The target was LALA0S04e07316g1_1, from Lachancea.

Target sequence: MAIQQDFNKRPFETEFGTDSQRKRFRSPNDAAGTSLRRKVVLPVFEPSGILALETHNKEGIQLLHTEPQDSISPQSFYKKYSLPLRKQTHFQAVLYRDSDENYLVQYNLLDRTNYLIGRKLNPDDEPSQQDENSEVVLADIPIPEETCSKQHCVIQFRNKNDQLKAYVIDLDSSNGTLLNDVALPRARYVELKNQDVIRFSTHDSDSDYFLVFTSA

Starting binder sequence: SAREALAAGVSPRDLLLDRLRRRGMAAGAEEIERMEPADRAEFELRLQVLRVRYEKAMRRGEATDEEFMEALMSAYERFMPIYRERRRARGEQ

Predicted starting complex, target first:
Amino acid sequence: MAIQQDFNKRPFETEFGTDSQRKRFRSPNDAAGTSLRRKVVLPVFEPSGILALETHNKEGIQLLHTEPQDSISPQSFYKKYSLPLRKQTHFQAVLYRDSDENYLVQYNLLDRTNYLIGRKLNPDDEPSQQDENSEVVLADIPIPEETCSKQHCVIQFRNKNDQLKAYVIDLDSSNGTLLNDVALPRARYVELKNQDVIRFSTHDSDSDYFLVFTSA
Amino acid sequence: SAREALAAGVSPRDLLLDRLRRRGMAAGAEEIERMEPADRAEFELRLQVLRVRYEKAMRRGEATDEEFMEALMSAYERFMPIYRERRRARGEQ
Repeated sequence: MAIQQDFNKRPFETEFGTDSQRKRFRSPNDAAGTSLRRKVVLPVFEPSGILALETHNKEGIQLLHTEPQDSISPQSFYKKYSLPLRKQTHFQAVLYRDSDENYLVQYNLLDRTNYLIGRKLNPDDEPSQQDENSEVVLADIPIPEETCSKQHCVIQFRNKNDQLKAYVIDLDSSNGTLLNDVALPRARYVELKNQDVIRFSTHDSDSDYFLVFTSA
Repeated sequence: SAREALAAGVSPRDLLLDRLRRRGMAAGAEEIERMEPADRAEFELRLQVLRVRYEKAMRRGEATDEEFMEALMSAYERFMPIYRERRRARGEQ
């Protein structure tokens, strides 16, 4: 009932509407202009796409997320534009438990183009007893919540018109992702703003942890 | 009414500033407004965490608007001595 008014505080900025909204894309091979929209990171594609298989051959990791062509780490962005320290935005993700006043972990978001958020794996969940075809994905930001998917969502940094912007995208998680108490659309980029709060279930009783994104 | 203000986009920091001024503590409100960026970011994060917890509790009927405002005031009372000590250590005075 009342959750709809949360859109009044700050509407989500999805980079691209749902594909079903726009009739149908023409062949993406034709126009140079339309290729930009094809470059948007697709939602969850195939679970074990060819790129995942290549990395699996070397490390045994299968990833659901494919980066957009405009991906860039904050560190690389500052170097590319020669930004002095005072002009560099410092991005952090700070993990809290509802019952604790102090944060549990503070992650500086600097040296990667994206950060996978997913369920913290117990040591007993490692594939030590199985053949090497077993796949284990270790999240960059592990959440100690059983209802969090192993690959739940991603914080993706992108260079948009010479501006460094952070986005969150839900990877079709089992229990959904909340941004400021509003459910994220499935597999769509939504821009993150300073002080945004992310939870890893749309059901209150399943969510004891939250992540605060800061960009100062 | 704090819940209504939050829904309208008023920040926890602005709610606190208003409460301080209504209590005749305008000097404290001005001190917050003059915080350097790093201290301000830290303080605002503490207030945002309180917002997250109290919005959940208020939605469940487990907390009142006044209890939330008292939590903001308590955070102010705990943080300001820390901030003042940092300021003293950074500057000669």

None of these binders was made or assayed; all structures and binding effects are computed predictions.

## Round 1

Ala7Arg/Arg53Ile rendered the binder more potent in the prediction and gave a new running best. On binder helix 4, Arg53 had hydrogen-bonded to the backbone of target Arg97, Asp98 and Asp100. Ile53 instead lay against target Asp98, Glu101 and Phe210, suggesting that nonpolar packing suited this spot, although binder Arg59 lost its salt bridge to target Asp181. Position 7 made no lasting contact, but neither replacement was tested alone.

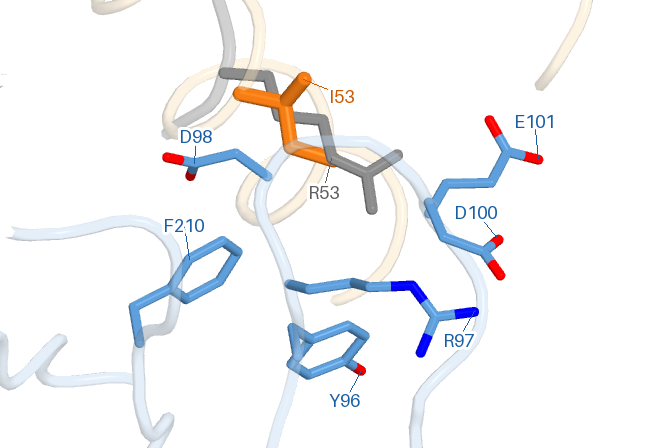
Arg53Ile near target Asp98, Glu101 and Phe210, with the old side chain gray, the new one orange and target residues blue. Dashes in these pictures mark polar contacts in a single prediction; the text goes by what most predictions agree on, which may be fewer bonds.

## Round 2

Grafting Leu45Val/Leu50Phe onto the running best loosened its predicted grip. On helix 4, Leu45 had reached target Gln195, Val212 and Thr214, whereas the shorter valine reached only Thr214. Phe50 met target Glu101 as leucine had. The binder shifted, and lost packing at position 45 was the likelier cost.

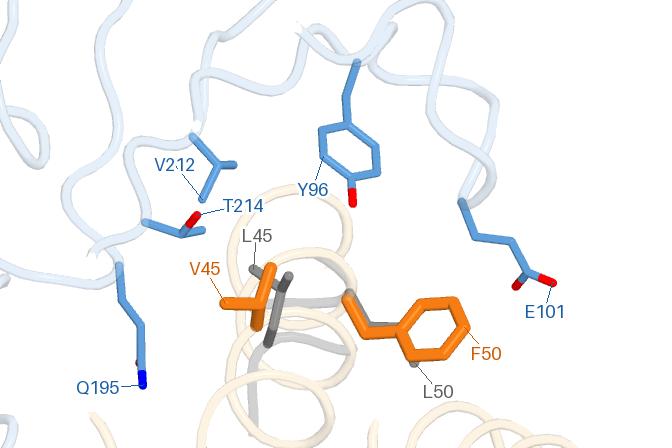
Leu45Val/Leu50Phe with target Glu101, Gln195, Val212 and Thr214.

## Round 3

Had Gln48Arg/Arg78Tyr been adopted, the target would have been held about equally tightly, according to the prediction; the running best stood. Arg48 exchanged contact with target Val197 for hydrogen bonds to target Asn180 and the Gln195 backbone. On binder helix 5, Tyr78 gave up the salt bridge to target Glu101. Gains and losses may have cancelled in the shifted pose.

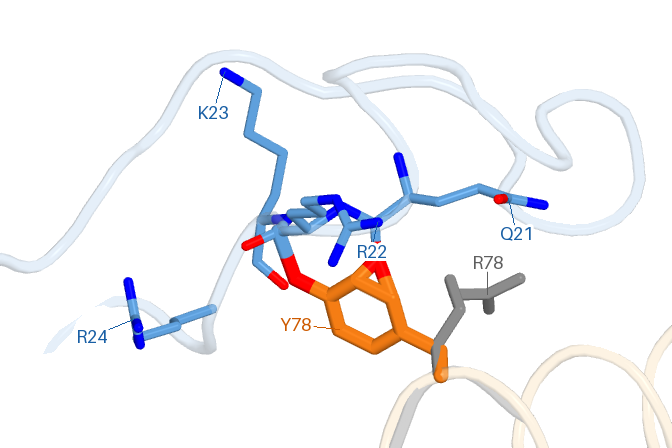
Arg78Tyr, with the old binder laid onto the new pose, near target Gln21 to Arg24.

## Round 4

Lys56Ala/Arg78Met rendered the binder far less potent in the prediction, leaving it without a reliable placement. Lys56, on helix 4, had formed salt bridges with target Asp98 and Asp208 and hydrogen bonds to the backbone of Asp204 and Ser207. Alanine could supply none of these, and methionine could not replace Arg78's charge opposite target Glu101. Stripping both positive charges from beside acidic loops probably explained the loss.

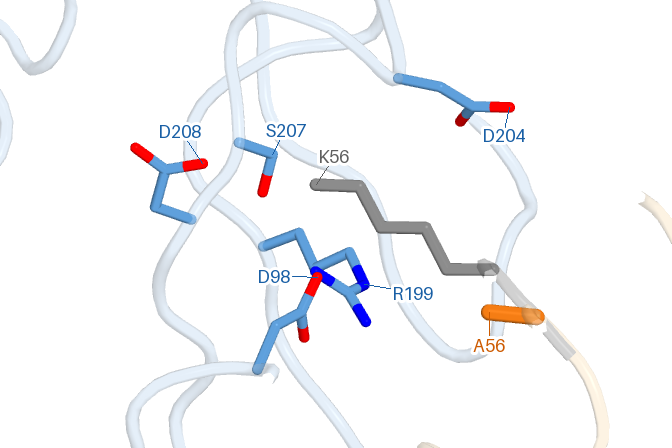
Lys56Ala with target Asp98, Asp204, Ser207 and Asp208.

## Round 5

Grafting Lys56Arg/Arg59Met onto the running best weakened its modelled grip. Arg56 kept the backbone hydrogen bonds and paired with target Asp98 and Asp204, but lost Asp208 and pressed against the like-charged Arg199. Further along helix 4, Met59 only grazed target Asp204, where arginine had made a salt bridge. Either replacement could have been responsible.

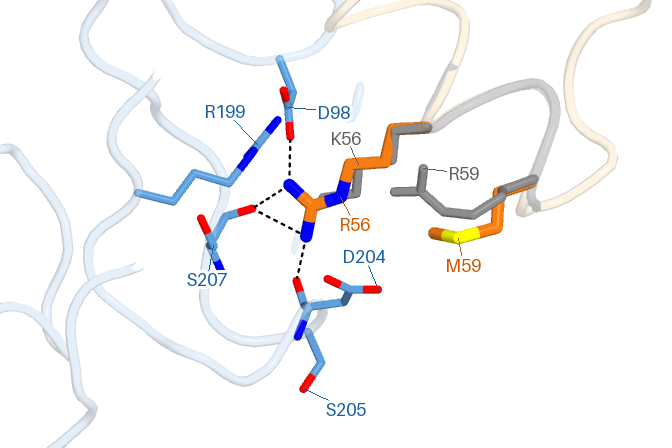
Lys56Arg/Arg59Met, with the old binder laid onto the new pose, near target Asp98, Arg199 and Asp204.

## Round 6

With Leu50Ile/Arg78Met, the target was expected to be held more weakly. Ile50 still leaned on target Glu101, but Met78 lost the salt bridge to it, plausibly the main cost. Because Arg78Met did less harm here, the collapse in round 4 probably owed much to losing binder Lys56.

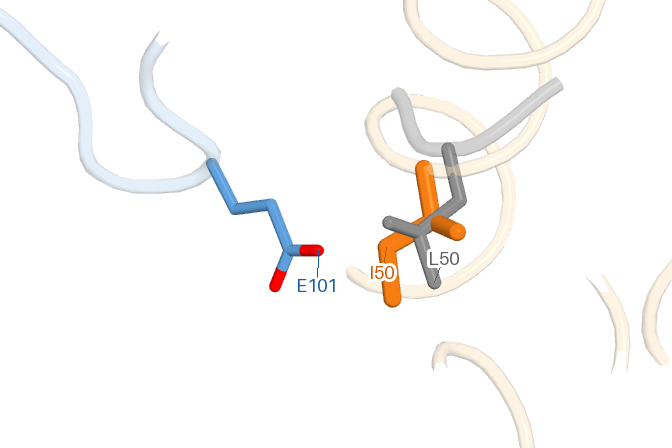
Leu50Ile beside target Glu101.

## Round 7

Val49Ala/Leu50Lys rendered the binder more potent in the model, and both replacements were carried forward. Lys50 preserved the contact with target Glu101 and added a salt bridge, which no nonpolar residue there could offer. Ala49 withdrew from Glu101 but still touched target Tyr96, while binder Leu45 gained contact with target Val94 and Tyr96. Charge pairing and a closer fit may both have contributed.

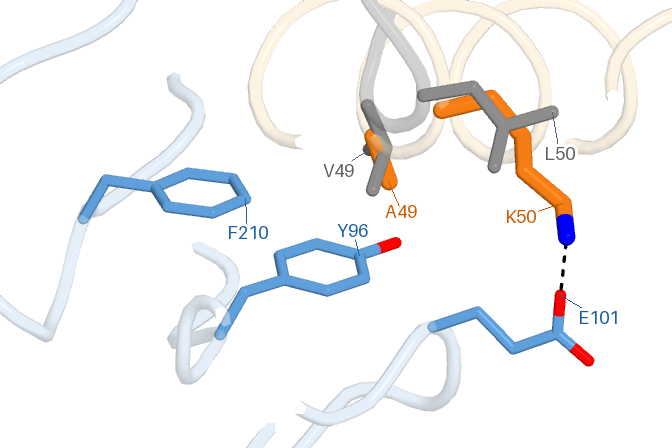
Val49Ala/Leu50Lys with target Tyr96, Glu101 and Phe210.

## Round 8

Grafting Val52Thr/Ile82Arg onto the running best left its predicted grip about the same, and the pair was not kept. On helix 4, threonine sat against target Val197 and Phe210 as valine had, so their similar shape may have mattered more than the added hydroxyl. Position 82, on helix 5, stayed clear of the target.

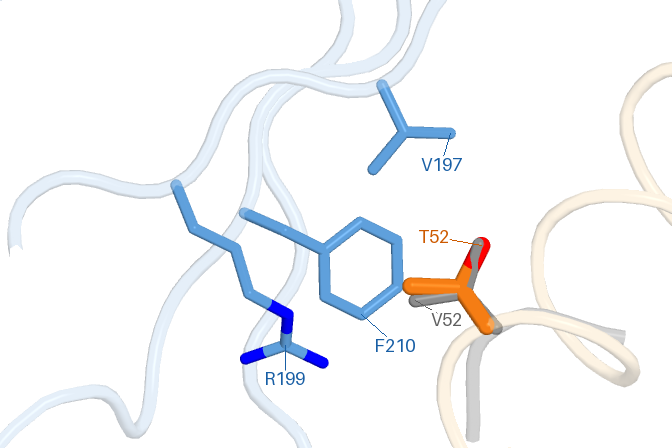
Val52Thr with target Val197, Arg199 and Phe210.

## Round 9

Had Ala41Gly/Gln48Met been adopted, the target would have been held far more weakly, the model indicated. Met48 still touched target Gln195, but lost the hydrogen bond to its backbone and the contact with Val197. Gly41 gave up a faint touch on target Gln195 and Ala216, and glycine may also have destabilized helix 4. The two effects could not be separated.

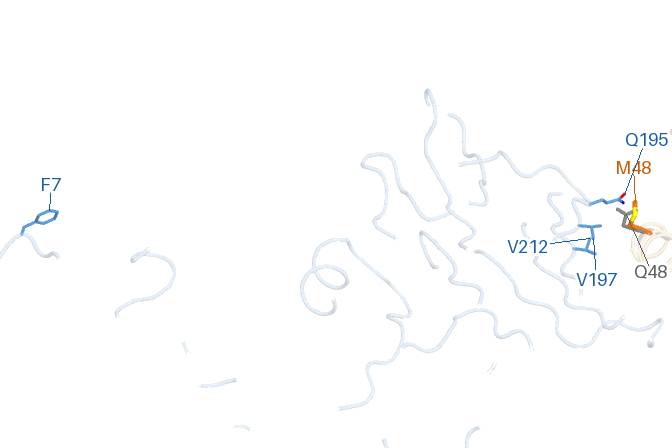
Gln48Met with target Gln195, Val197 and Val212.

## Round 10

Pro12Ile/Arg59Lys rendered the binder less potent by prediction. Arg59 had bridged target Asp181 and Asp204, whereas Lys59 held neither despite its positive charge. Arginine's longer reach and broad guanidinium group probably suited this site better. Position 12, on helix 2, made no lasting contact, though an effect on the fold remained possible.

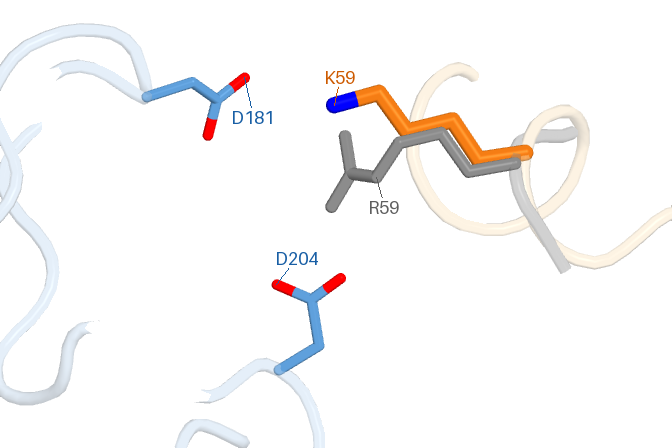
Arg59Lys with target Asp181 and Asp204.

## Round 11

Grafting Glu44Lys/Glu55Ser onto the running best loosened its computed grip. On helix 4, Glu44 had brushed target Asn194 and Gln195, and Lys44 brushed only the latter. Ser55 removed a negative charge near target Asp181, which might have been expected to help. The pose moved, and the contacts did not explain the decline.

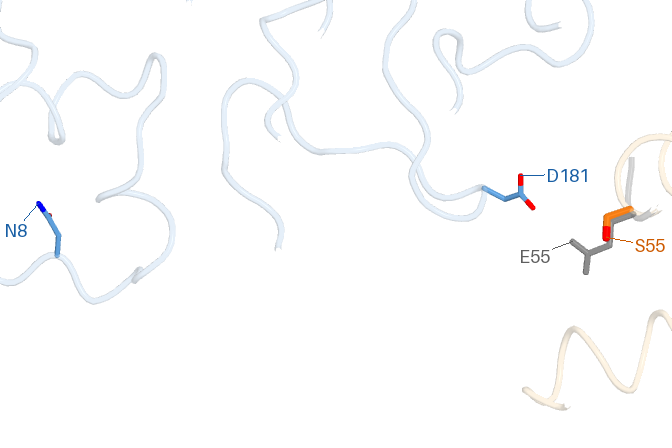
Glu55Ser with target Asn8 and Asp181.

## Round 12

With Arg7Thr/Glu55Tyr, the target was predicted to be held more weakly. Tyr55 removed the like-charge pairing with target Asp181 but scarcely reached that residue. Position 7, on helix 1, had no stable contact before or after. Again the contacts offered no clear reason.

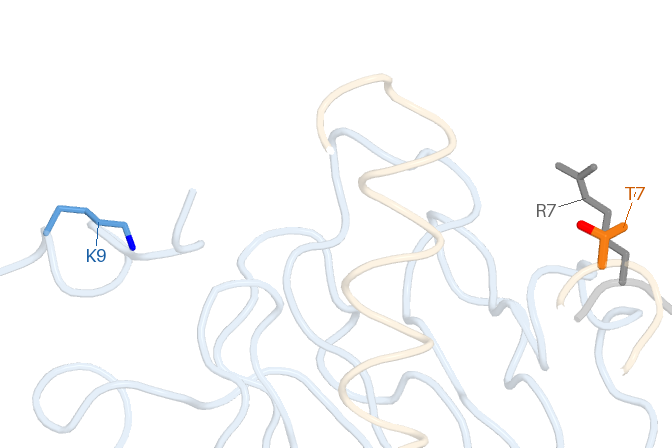
Arg7Thr near target Lys9.

## Round 13

Lys56Gln/Arg78Tyr rendered the binder far less potent in the model, which found no dependable bound arrangement. Glutamine could donate hydrogen bonds but could not reproduce Lys56's salt bridge to target Asp98, and tyrosine removed the charge facing target Glu101. Since Arg78Tyr had been tolerated in round 3, albeit in another combination, the charge at position 56 appeared the more important.

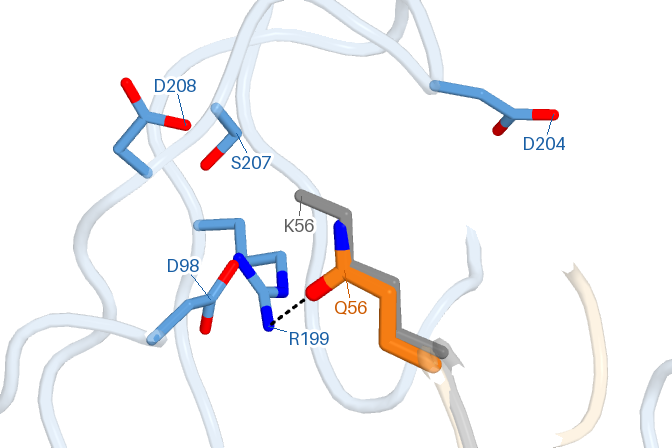
Lys56Gln with target Asp98, Arg199 and Ser207.

## Round 14

Grafting Lys50Arg/Ala57Arg onto the running best improved its predicted grip, and both replacements were retained. Arg50 maintained the packing and salt bridge with target Glu101. Arg57, on helix 4, came just within reach of target Asp98 and Ser99, which alanine had not. Extra positive charge near this acidic loop may have helped, but the contacts changed too little to settle the cause.

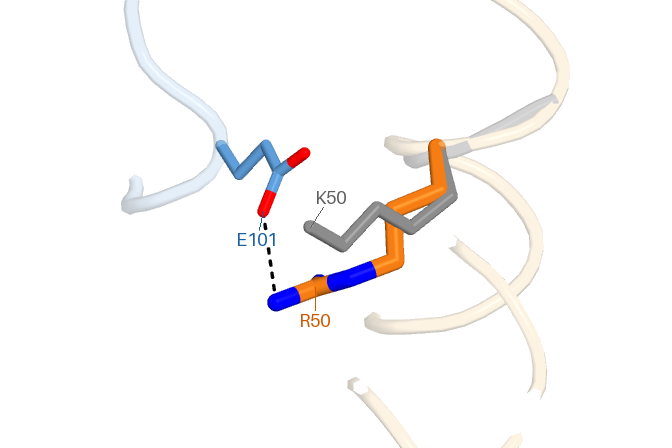
Lys50Arg, with the old binder laid onto the new pose, beside target Glu101.

## Round 15

Had Glu36Trp/Arg57Thr been adopted, the target would have been held more weakly, by prediction. Thr57 lost the light contact with target Asp98 and Ser99, and binder loop position 36 remained out of contact. New salt bridges from binder Lys56 and Arg60 to target Asp204 did not make up the loss. The result was consistent with a role for Arg57, without isolating it.

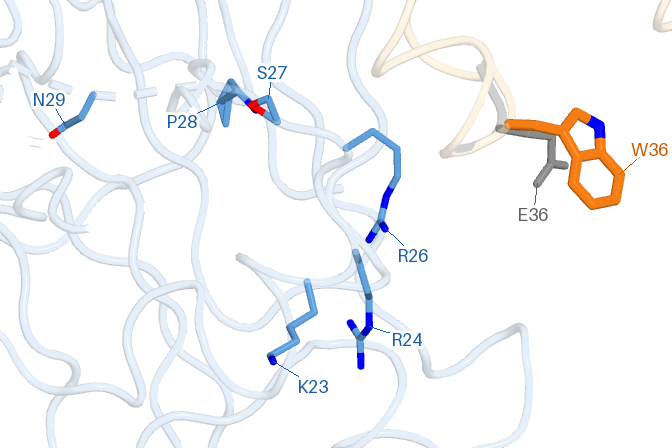
Glu36Trp near target Lys23 to Asn29.

## Round 16

Pro37Asp/Ala38Asp rendered the binder neither more nor less potent in the prediction, and the running best stood. Both positions lay at the start of helix 4 and had no lasting target contact before or after, which probably explained the indifference even though the pose shifted.

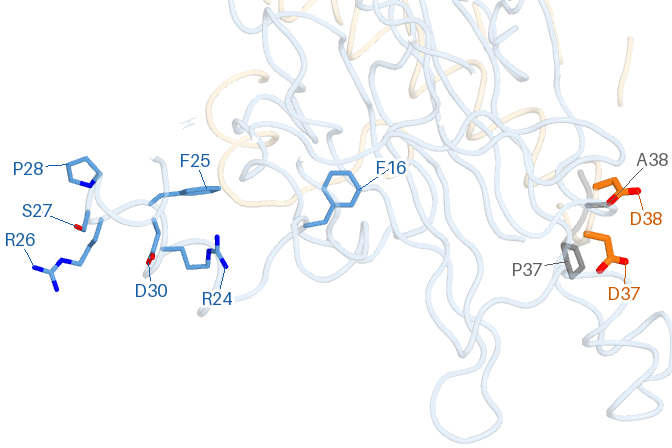
Pro37Asp/Ala38Asp near target Phe16, Arg24 and Arg26.

## What the target favored

The best design came from round 14 and carried Ala7Arg/Val49Ala/Leu50Arg/Arg53Ile/Ala57Arg. It was predicted to bind far better than the starting binder, with a confidently modelled interface.

Final binder sequence: SAREALRAGVSPRDLLLDRLRRRGMAAGAEEIERMEPADRAEFELRLQARRVIYEKRMRRGEATDEEFMEALMSAYERFMPIYRERRRARGEQ

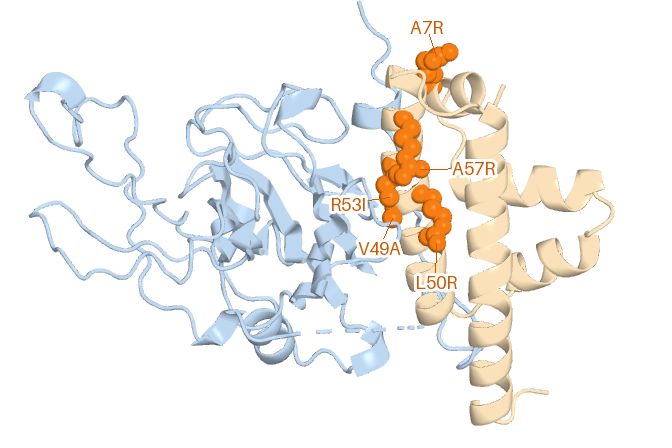
The whole final complex, with the target pale blue, the binder pale orange and side chains that differ from the start as orange spheres.

The predictions favored a helix that laid nonpolar side chains across the target's strands. Binder Leu45 covered target Val94, Tyr96 and Val212, a small Ala49 sufficed against Tyr96, and Val52 and Ile53 met Phe210. Position 48 fared best with a hydrogen-bond donor for the backbone of target Gln195.

Toward the acidic loops, the predictions favored positive charge: above all binder Lys56 at target Asp98, then Arg59 at target Asp204, and Arg50 and Arg78 at target Glu101, with Arg57 a possible aid.

Although replacements always came in pairs, the predictions argued most strongly against neutralizing binder positions 56 and 78 together, and against combining Gly41 with Met48. Designs that shortened Leu45 or replaced Arg59 also fared worse, and removing Glu55's apparent repulsion brought no predicted benefit in either pairing tried.